# Designing a minibinder against an HTH merR-type domain protein

The site on this target, an HTH merR-type domain-containing protein from Candidatus Harrisonbacteria, posed a problem of mixed chemistry. Nonpolar helical surface lay among charged side chains and polar loops, so a 94-residue helical binder had to cover greasy patches without stranding charges. All structures and binding outcomes here were computational estimates, never measured.

Target: MQKYKNLLKIGEVAALLGVSIDTLRRWDRQGRLKPSITKLSGHRLYDHATIRAMVSDPVLKIEQWAKTGEKDEVLSRYYCSNRAVFGLELKDAEEVLQAQVDEQTTPPAIIGAILGELGNNAFDHNLGNWPDEPGVYFCLDSVRRKAVVADRGQGLLKTLRQARPTIADDSEALLVAFTEILSGRAPEDRGNGLKFVRSMLKQYRLGLSFQSGSALVSIGPLSDRLDRKVAEEVMQGCFAILEY

Starting binder: MSEEERRELRREFEELNEEAQEDAREALRRYGTERLRRVLKAIEKGGKKALDGIDENNLRKLEVGLTLFYFALYKFSSAMEREEERERERERER

The two are predicted to dock like this:
Amino acid sequence: MQKYKNLLKIGEVAALLGVSIDTLRRWDRQGRLKPSITKLSGHRLYDHATIRAMVSDPVLKIEQWAKTGEKDEVLSRYYCSNRAVFGLELKDAEEVLQAQVDEQTTPPAIIGAILGELGNNAFDHNLGNWPDEPGVYFCLDSVRRKAVVADRGQGLLKTLRQARPTIADDSEALLVAFTEILSGRAPEDRGNGLKFVRSMLKQYRLGLSFQSGSALVSIGPLSDRLDRKVAEEVMQGCFAILEY
Amino acid sequence: MSEEERRELRREFEELNEEAQEDAREALRRYGTERLRRVLKAIEKGGKKALDGIDENNLRKLEVGLTLFYFALYKFSSAMEREEERERERERER
């Protein structure tokens, strides 16, 4: 079997991944996707097997939708237009997990509860008021042991300001959502369940990456410390990756 | 856990679980919201898993069930605070 001819030019990679050449240059600078070879001329060559693995990566595709809003027909299988569809997909995902993981160390029901909280928040916070596309994208990638829940709703900051109007920005909204129980006229609003998600991440050694707007937080799996960062690209709504 | 300890725990938790489910059903009858429907189902799911853990003498399953059950009770408390505030607002507007 021929092993070789497995290098791709940047334009071919852009076409295969459905991204711009400028995106690939940015990813190279960021270390997110490095070429296998960069010629003295500056031409970037990418390993074909690496790119093929990325083409089949549903998390990457959903992330691109979260950033750009551009629909990709490949993503339609992950789209949940309403809560009932999301509930069925979540139930199916929980069954896949039960067949895949040792319940003693990685309880599917806990993973299901976390994913349920993330997806139901989108429907609870945006019912009738979706600023872009309604619904959520949900995917359990059992090969990579990741699950994604994403929406292009109003986002965490707008939601939390209903209970605490003085929240300054997306970064503070993430801190409040994962550390506080809001009380008052709309106590326990949509971000409040995330404090308990955080405690479950620590208790069951799970990792979460969560972006809303311009801010990103990483939590776990070894502690409940919030590692907050400014996101490289702004997103409409919320984008969450659970690692198990 | 000894069989006696398991039976005692089962009795105590079953009573709590039944009370929680009835409270949630009453709230659902009174307010009829989709949020309360989800809360009731979450209480049922966590309660069942905890009882199964007790019946199977499976401490991990019991722990997971209790975690889910008390998370559901937290969401129930949150949902009830929201509905009670809406009632107060309606009374002030009268």

Each variant was made from the current lead and compared with it. All mutations were in the binder.

## 1. Phe71→Leu/Lys75→Arg

Predicted binding was far weaker with Phe71→Leu/Lys75→Arg. Phe71, on the binder's third helix, had rested against target Glu117, Phe196 and Met200, while Lys75 grazed Glu117. The binder now adopted a different pose, with both new residues at target Ala99. Losing an aromatic anchor may have dislodged it, though neither mutation was tested alone.

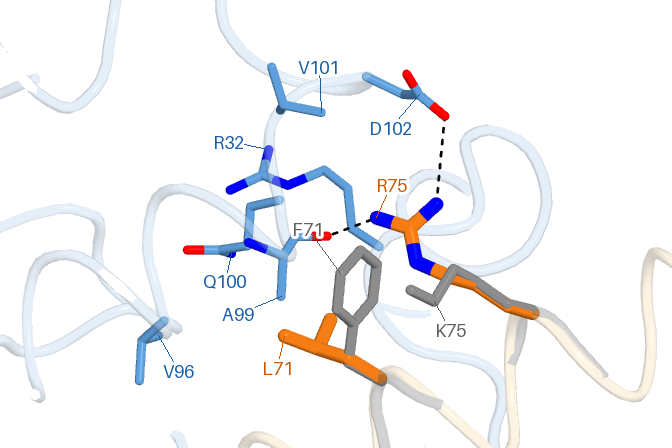
Phe71→Leu/Lys75→Arg near target Ala99 and Gln100, with the old binder laid onto the new pose (old side chains gray, new orange, target residues blue). These views use one predicted model apiece and draw its polar contacts as dashes; the text follows the consensus of the predictions, so the two can differ.

## 2. Tyr74→His

Tyr74→His was inferior by the score. On the third helix, histidine kept tyrosine's contacts with target Ile181 and Phe196 but lost those with Glu188, including a hydrogen bond. The shorter side chain probably lacked the necessary reach.

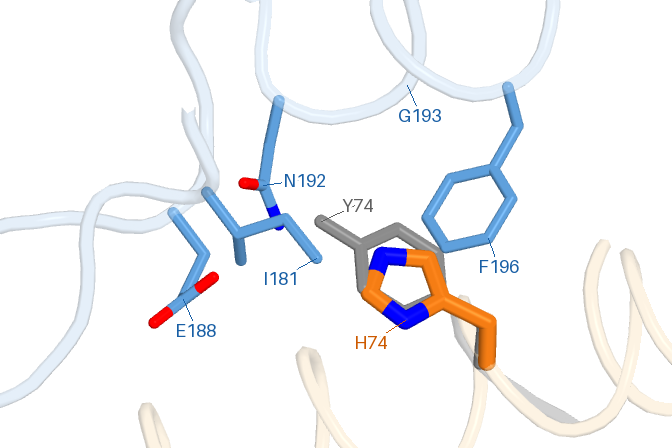
Tyr74→His with target Ile181, Glu188 and Phe196.

## 3. Lys49→Phe

Lys49→Phe strengthened predicted binding and became the current lead. This second-helix position traded a salt bridge with target Glu103 for packing against target Ala109. Covering nonpolar surface was apparently worth more than an ion pair competing with water.

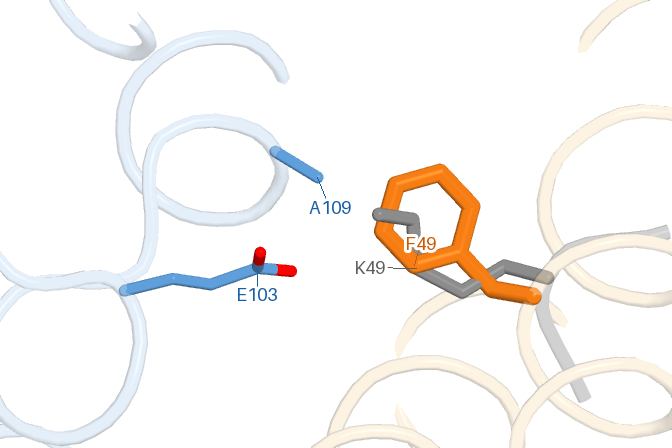
Lys49→Phe with target Glu103 and Ala109.

## 4. Arg35→Glu/Arg38→Gln

Arg35→Glu/Arg38→Gln was superior by the score and was carried forward. On the second helix, Arg38 had formed a salt bridge with target Asp124 but sat close to the likewise positive target Arg83. Gln38 instead hydrogen-bonded to Arg83's backbone. Glu35, replacing a residue without steady contacts, leaned on Arg83, although near the negative Asp124.

Binder Glu34 also gained contact with target Ala84, and binder Lys75 met target Glu117 and paired with Asp124. Relieving repulsion around Arg83 plausibly helped, but the credit belonged to the pair.

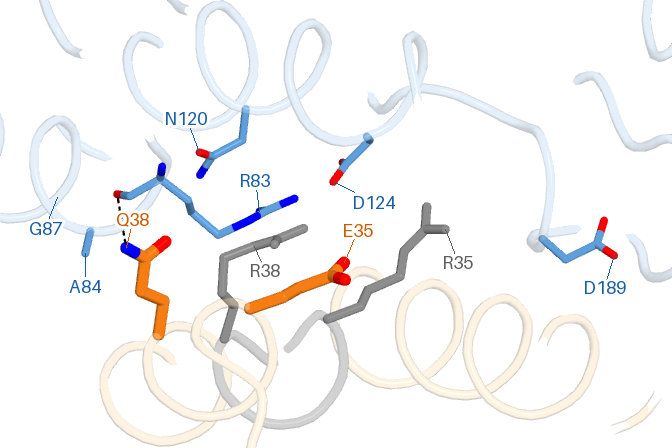
Arg35→Glu/Arg38→Gln with target Arg83, Ala84 and Asp124.

## 5. Asn17→Asp/Phe49→Tyr

Predicted binding strengthened with Asn17→Asp/Phe49→Tyr, which became the current lead. Tyr49 kept the packing on target Ala109 and added a hydrogen bond to target Glu103, serving both a nonpolar and a polar neighbor. Binder Tyr74 gained a hydrogen bond to the backbone of target Gly193. Position 17, on the first helix, made no steady contact either way, so Tyr49 was the likelier, though unproven, contributor.

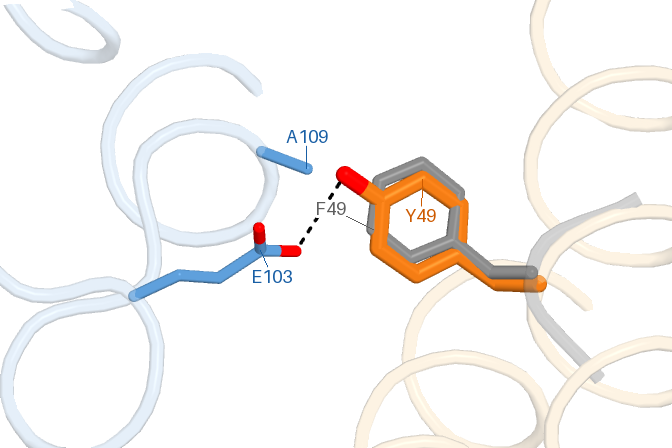
Phe49→Tyr with target Glu103 and Ala109.

## 6. Arg82→Leu/Arg86→Ser

Arg82→Leu/Arg86→Ser was far inferior by the score. Arg82, late in the third helix, had formed a salt bridge with target Asp124; leucine could not, and lay against target Arg190. Ser86 lost a glancing contact with target Leu127. Binder Gln38 and Tyr74 lost hydrogen bonds to the target backbone, and new salt bridges elsewhere evidently did not compensate.

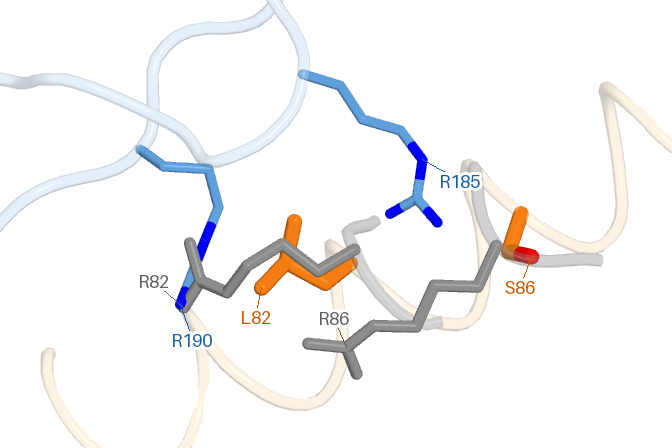
Arg82→Leu/Arg86→Ser near target Arg185 and Arg190, with the old binder laid onto the new pose.

## 7. Glu35→Met/Ser77→Asn

Glu35→Met/Ser77→Asn greatly weakened predicted binding. Met35 gave up glutamate's contact with target Arg83, while position 77 stayed out of contact. Binder Glu34 also left Arg83, Phe71 left target Met200, and Tyr74 lost its bond to target Gly193. The acid may have helped seat the binder.

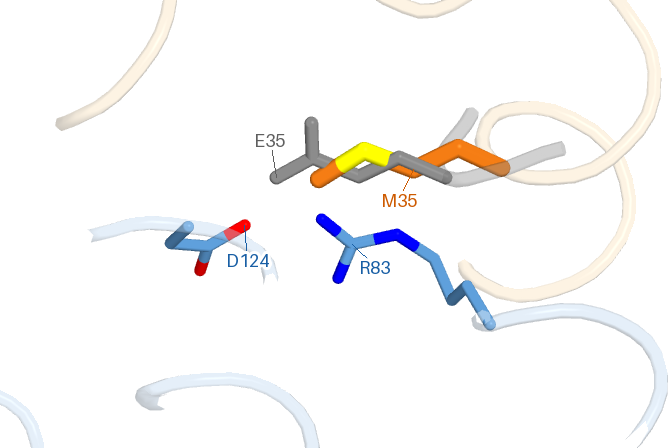
Glu35→Met with target Arg83 and Asp124.

## 8. Glu63→Pro/Arg82→Lys

With Glu63→Pro/Arg82→Lys, predicted binding was much weaker. Lys82 preserved the salt bridge to target Asp124 but approached the positive target Arg83. Pro63 lost glutamate's hydrogen bond to target Gln203, and binder Arg60 and Thr67 lost interactions with target Tyr204. Proline lacks a backbone NH and may have distorted the third helix, though lysine could also have contributed.

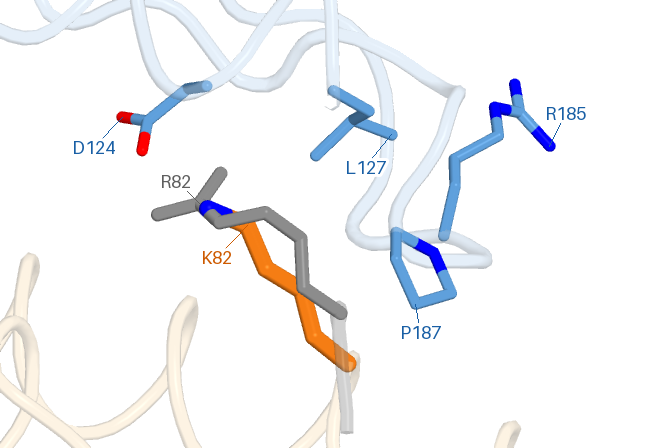
Arg82→Lys with target Asp124 and Pro187.

## 9. Glu34→Arg/Ser77→Ala

Glu34→Arg/Ser77→Ala proved inferior by the score. Glu34, on the second helix, had nestled against target Arg83 and Ala84; arginine only brushed them, plausibly because of charge repulsion. Binder Gln38 and Tyr74 lost hydrogen bonds to the target backbone. Position 77 again made no steady contact.

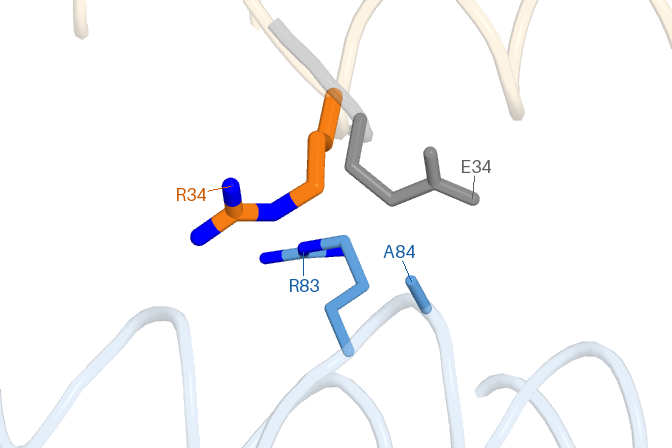
Glu34→Arg with target Arg83 and Ala84.

## 10. Tyr31→His

Tyr31→His left predicted binding essentially unchanged and was not adopted. Neither side chain at this first-helix position steadily touched the target.

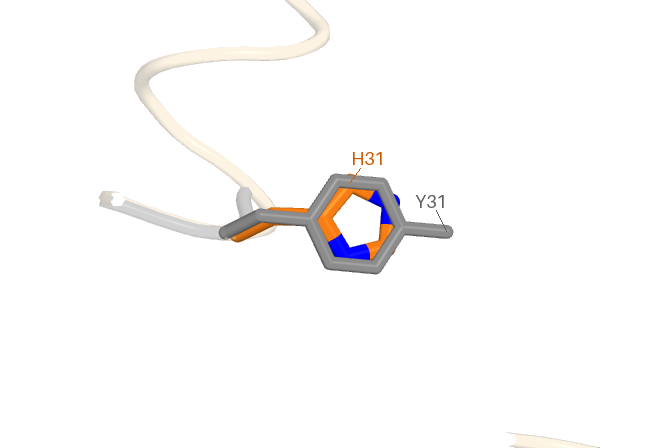
Tyr31→His, with no target residue near enough to draw.

## 11. Glu34→Asp/Arg88→Ser

Predicted binding was weaker for Glu34→Asp/Arg88→Ser. Aspartate kept the charge but, one methylene shorter, only skimmed target Arg83 and missed Ala84, suggesting that length mattered too. Binder Tyr49 lost its hydrogen bond to target Glu103. Position 88, near the binder's C-terminus, had no steady partner before or after.

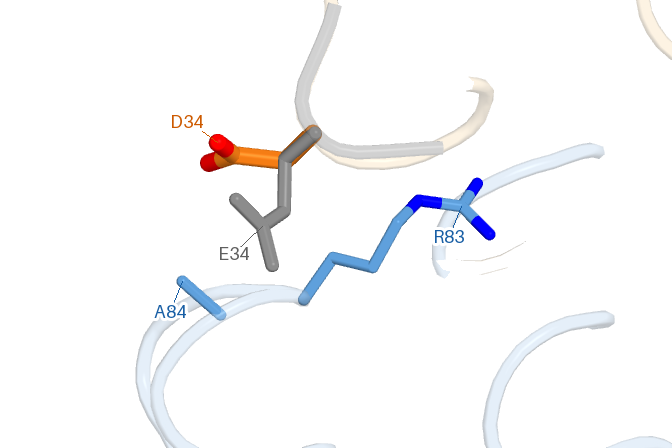
Glu34→Asp with target Arg83 and Ala84.

## 12. Phe71→Trp/Arg88→Met

By the score, Phe71→Trp/Arg88→Met was far inferior. Trp71 hydrogen-bonded to target Glu117 and reached Gly193 but abandoned Ala113 and Met200. Neighboring binder Tyr74 lost its interactions with target Gly193 and Phe196, suggesting that the larger ring crowded it. Met88 made no steady contact.

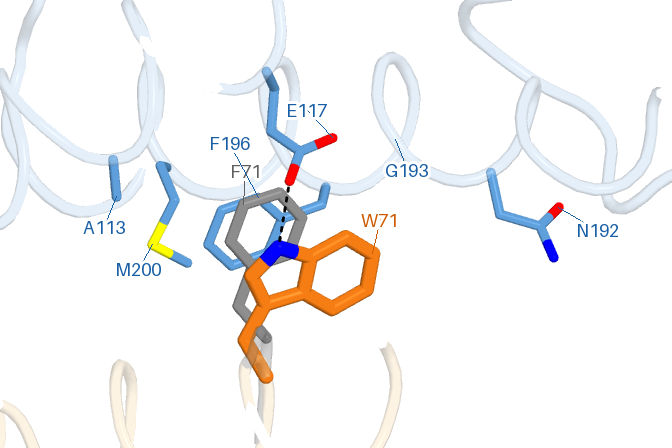
Phe71→Trp with target Ala113, Glu117, Gly193, Phe196 and Met200.

## 13. Phe71→Tyr/Arg86→Tyr

Phe71→Tyr/Arg86→Tyr gave much weaker predicted binding. Tyr71 gained a hydrogen bond to target Glu117 but lost Met200, and binder Tyr74 lost its bond to target Gly193. Tyr86 no longer brushed target Leu127. The hydroxyl at 71 may have drawn the ring out of its nonpolar seat.

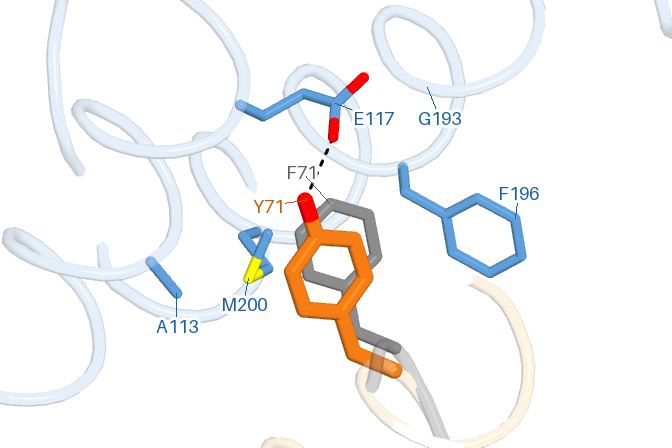
Phe71→Tyr with target Ala113, Glu117, Phe196 and Met200.

## 14. Glu35→Val/Arg82→Asn

Predicted binding fell sharply with Glu35→Val/Arg82→Asn. The pose shifted: Val35 left target Arg83 and barely reached Arg190, while Asn82 exchanged the salt bridge with target Asp124 for a hydrogen bond to Asp189's backbone. Binder Glu34 and Gln38 also lost interactions with Arg83. Removing both charges probably loosened this end of the interface.

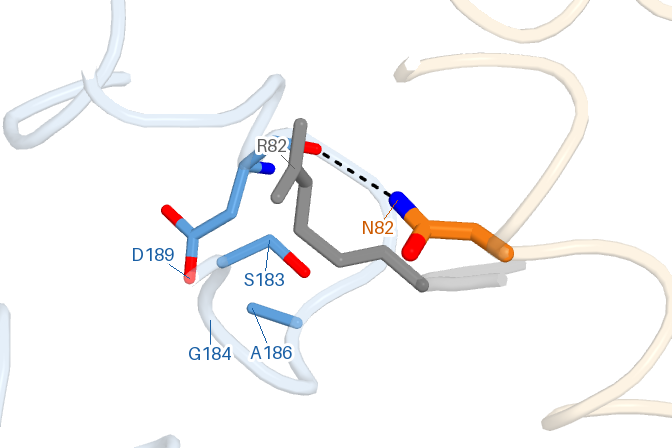
Arg82→Asn near target Ala186 and Asp189, with the old binder laid onto the new pose.

## 15. Phe71→Tyr/Arg88→Ala

Phe71→Tyr/Arg88→Ala was greatly inferior by the score. Tyr71 again bonded to target Glu117, this time losing both Ala113 and Met200. Binder Thr67 and Tyr74 also lost interactions, while position 88 remained out of contact. A second setback alongside a different mutation pointed toward Tyr71 as the cause.

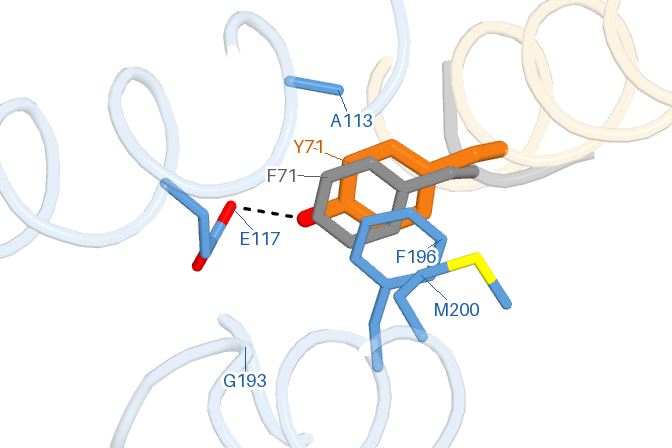
Phe71→Tyr with target Ala113, Glu117, Phe196 and Met200.

## 16. Gln38→His/Arg88→Glu

Gln38→His/Arg88→Glu weakened predicted binding. Histidine barely met target Arg83 and lost glutamine's hydrogen bond to its backbone, perhaps because the rigid ring could not match that geometry. Binder Glu34 and Glu35 also came away from Arg83. Glu88 found no steady partner, although binder Glu85 paired with target Arg190.

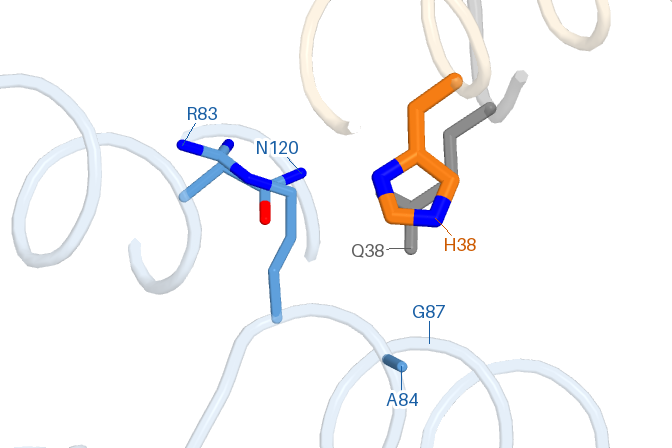
Gln38→His with target Arg83 and Ala84.

## 17. Arg60→Tyr/Glu81→Asp

Arg60→Tyr/Glu81→Asp was comparable by the score, and the current lead stayed. On the third helix, Tyr60 retained packing against target Gln104 and Tyr204 without arginine's hydrogen bond to Gln104's backbone, suggesting that this bond was dispensable. Binder Val64 lost contact with target Pro107, and position 81 had no steady contact either way.

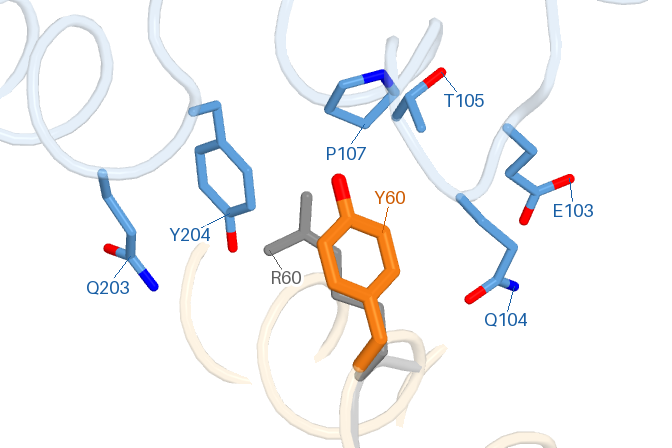
Arg60→Tyr with target Gln104, Pro107 and Tyr204.

## 18. Arg86→Lys/Arg88→Asn

Predicted binding held about level with Arg86→Lys/Arg88→Asn, which was not kept. Only Arg86's faint contact with target Leu127 disappeared. This tolerance suggested that earlier losses involving positions 86 and 88 came mainly from the accompanying mutations.

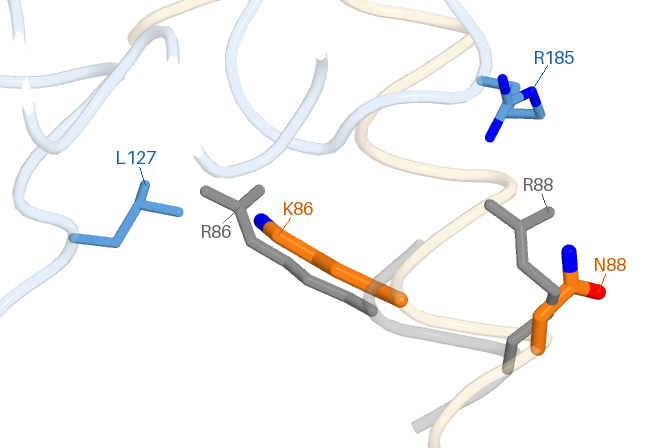
Arg86→Lys/Arg88→Asn near target Leu127 and Arg185.

## The final design and what the target wants

Variant 5 was the best overall, carrying Asn17→Asp/Arg35→Glu/Arg38→Gln/Lys49→Tyr. Its predicted binding was far stronger than the starting binder's, and its interface was modelled with confidence.

Final binder: MSEEERRELRREFEELDEEAQEDAREALRRYGTEELRQVLKAIEKGGKYALDGIDENNLRKLEVGLTLFYFALYKFSSAMEREEERERERERER

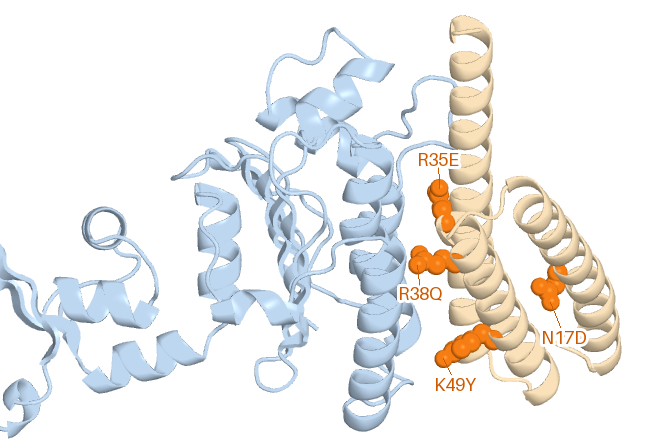
The final complex, with the target pale blue, the binder pale orange and side chains differing from the start as orange spheres.

At the center, the predictions favored binder Phe71 against target Ala113, Glu117, Phe196 and Met200. Every variant with leucine, tryptophan or tyrosine there lost the Met200 contact and fared far worse, though each carried a second mutation. Binder Tyr74, which finally bonded to the backbone of target Asn192 and Gly193, was preferred over histidine. Binder Val64, Thr67 and Leu68 covered target Ile110 and its surroundings, and Lys45 paired with target Glu94, but these four were never varied.

Around target Arg83, the predictions favored long acids at binder positions 34 and 35 and a neutral, flexible amide at 38. Binder position 49 suited an aromatic ring on target Ala109, apparently best with a hydroxyl for Glu103. Binder Arg82 opposite target Asp124 and Glu63 opposite target Gln203 looked worth keeping, while binder positions 31, 60, 81, 86 and 88 tolerated some change.

The predictions argued against positive charge beside target Arg83, proline within the third helix, and hydrogen bonds gained at the expense of central nonpolar packing.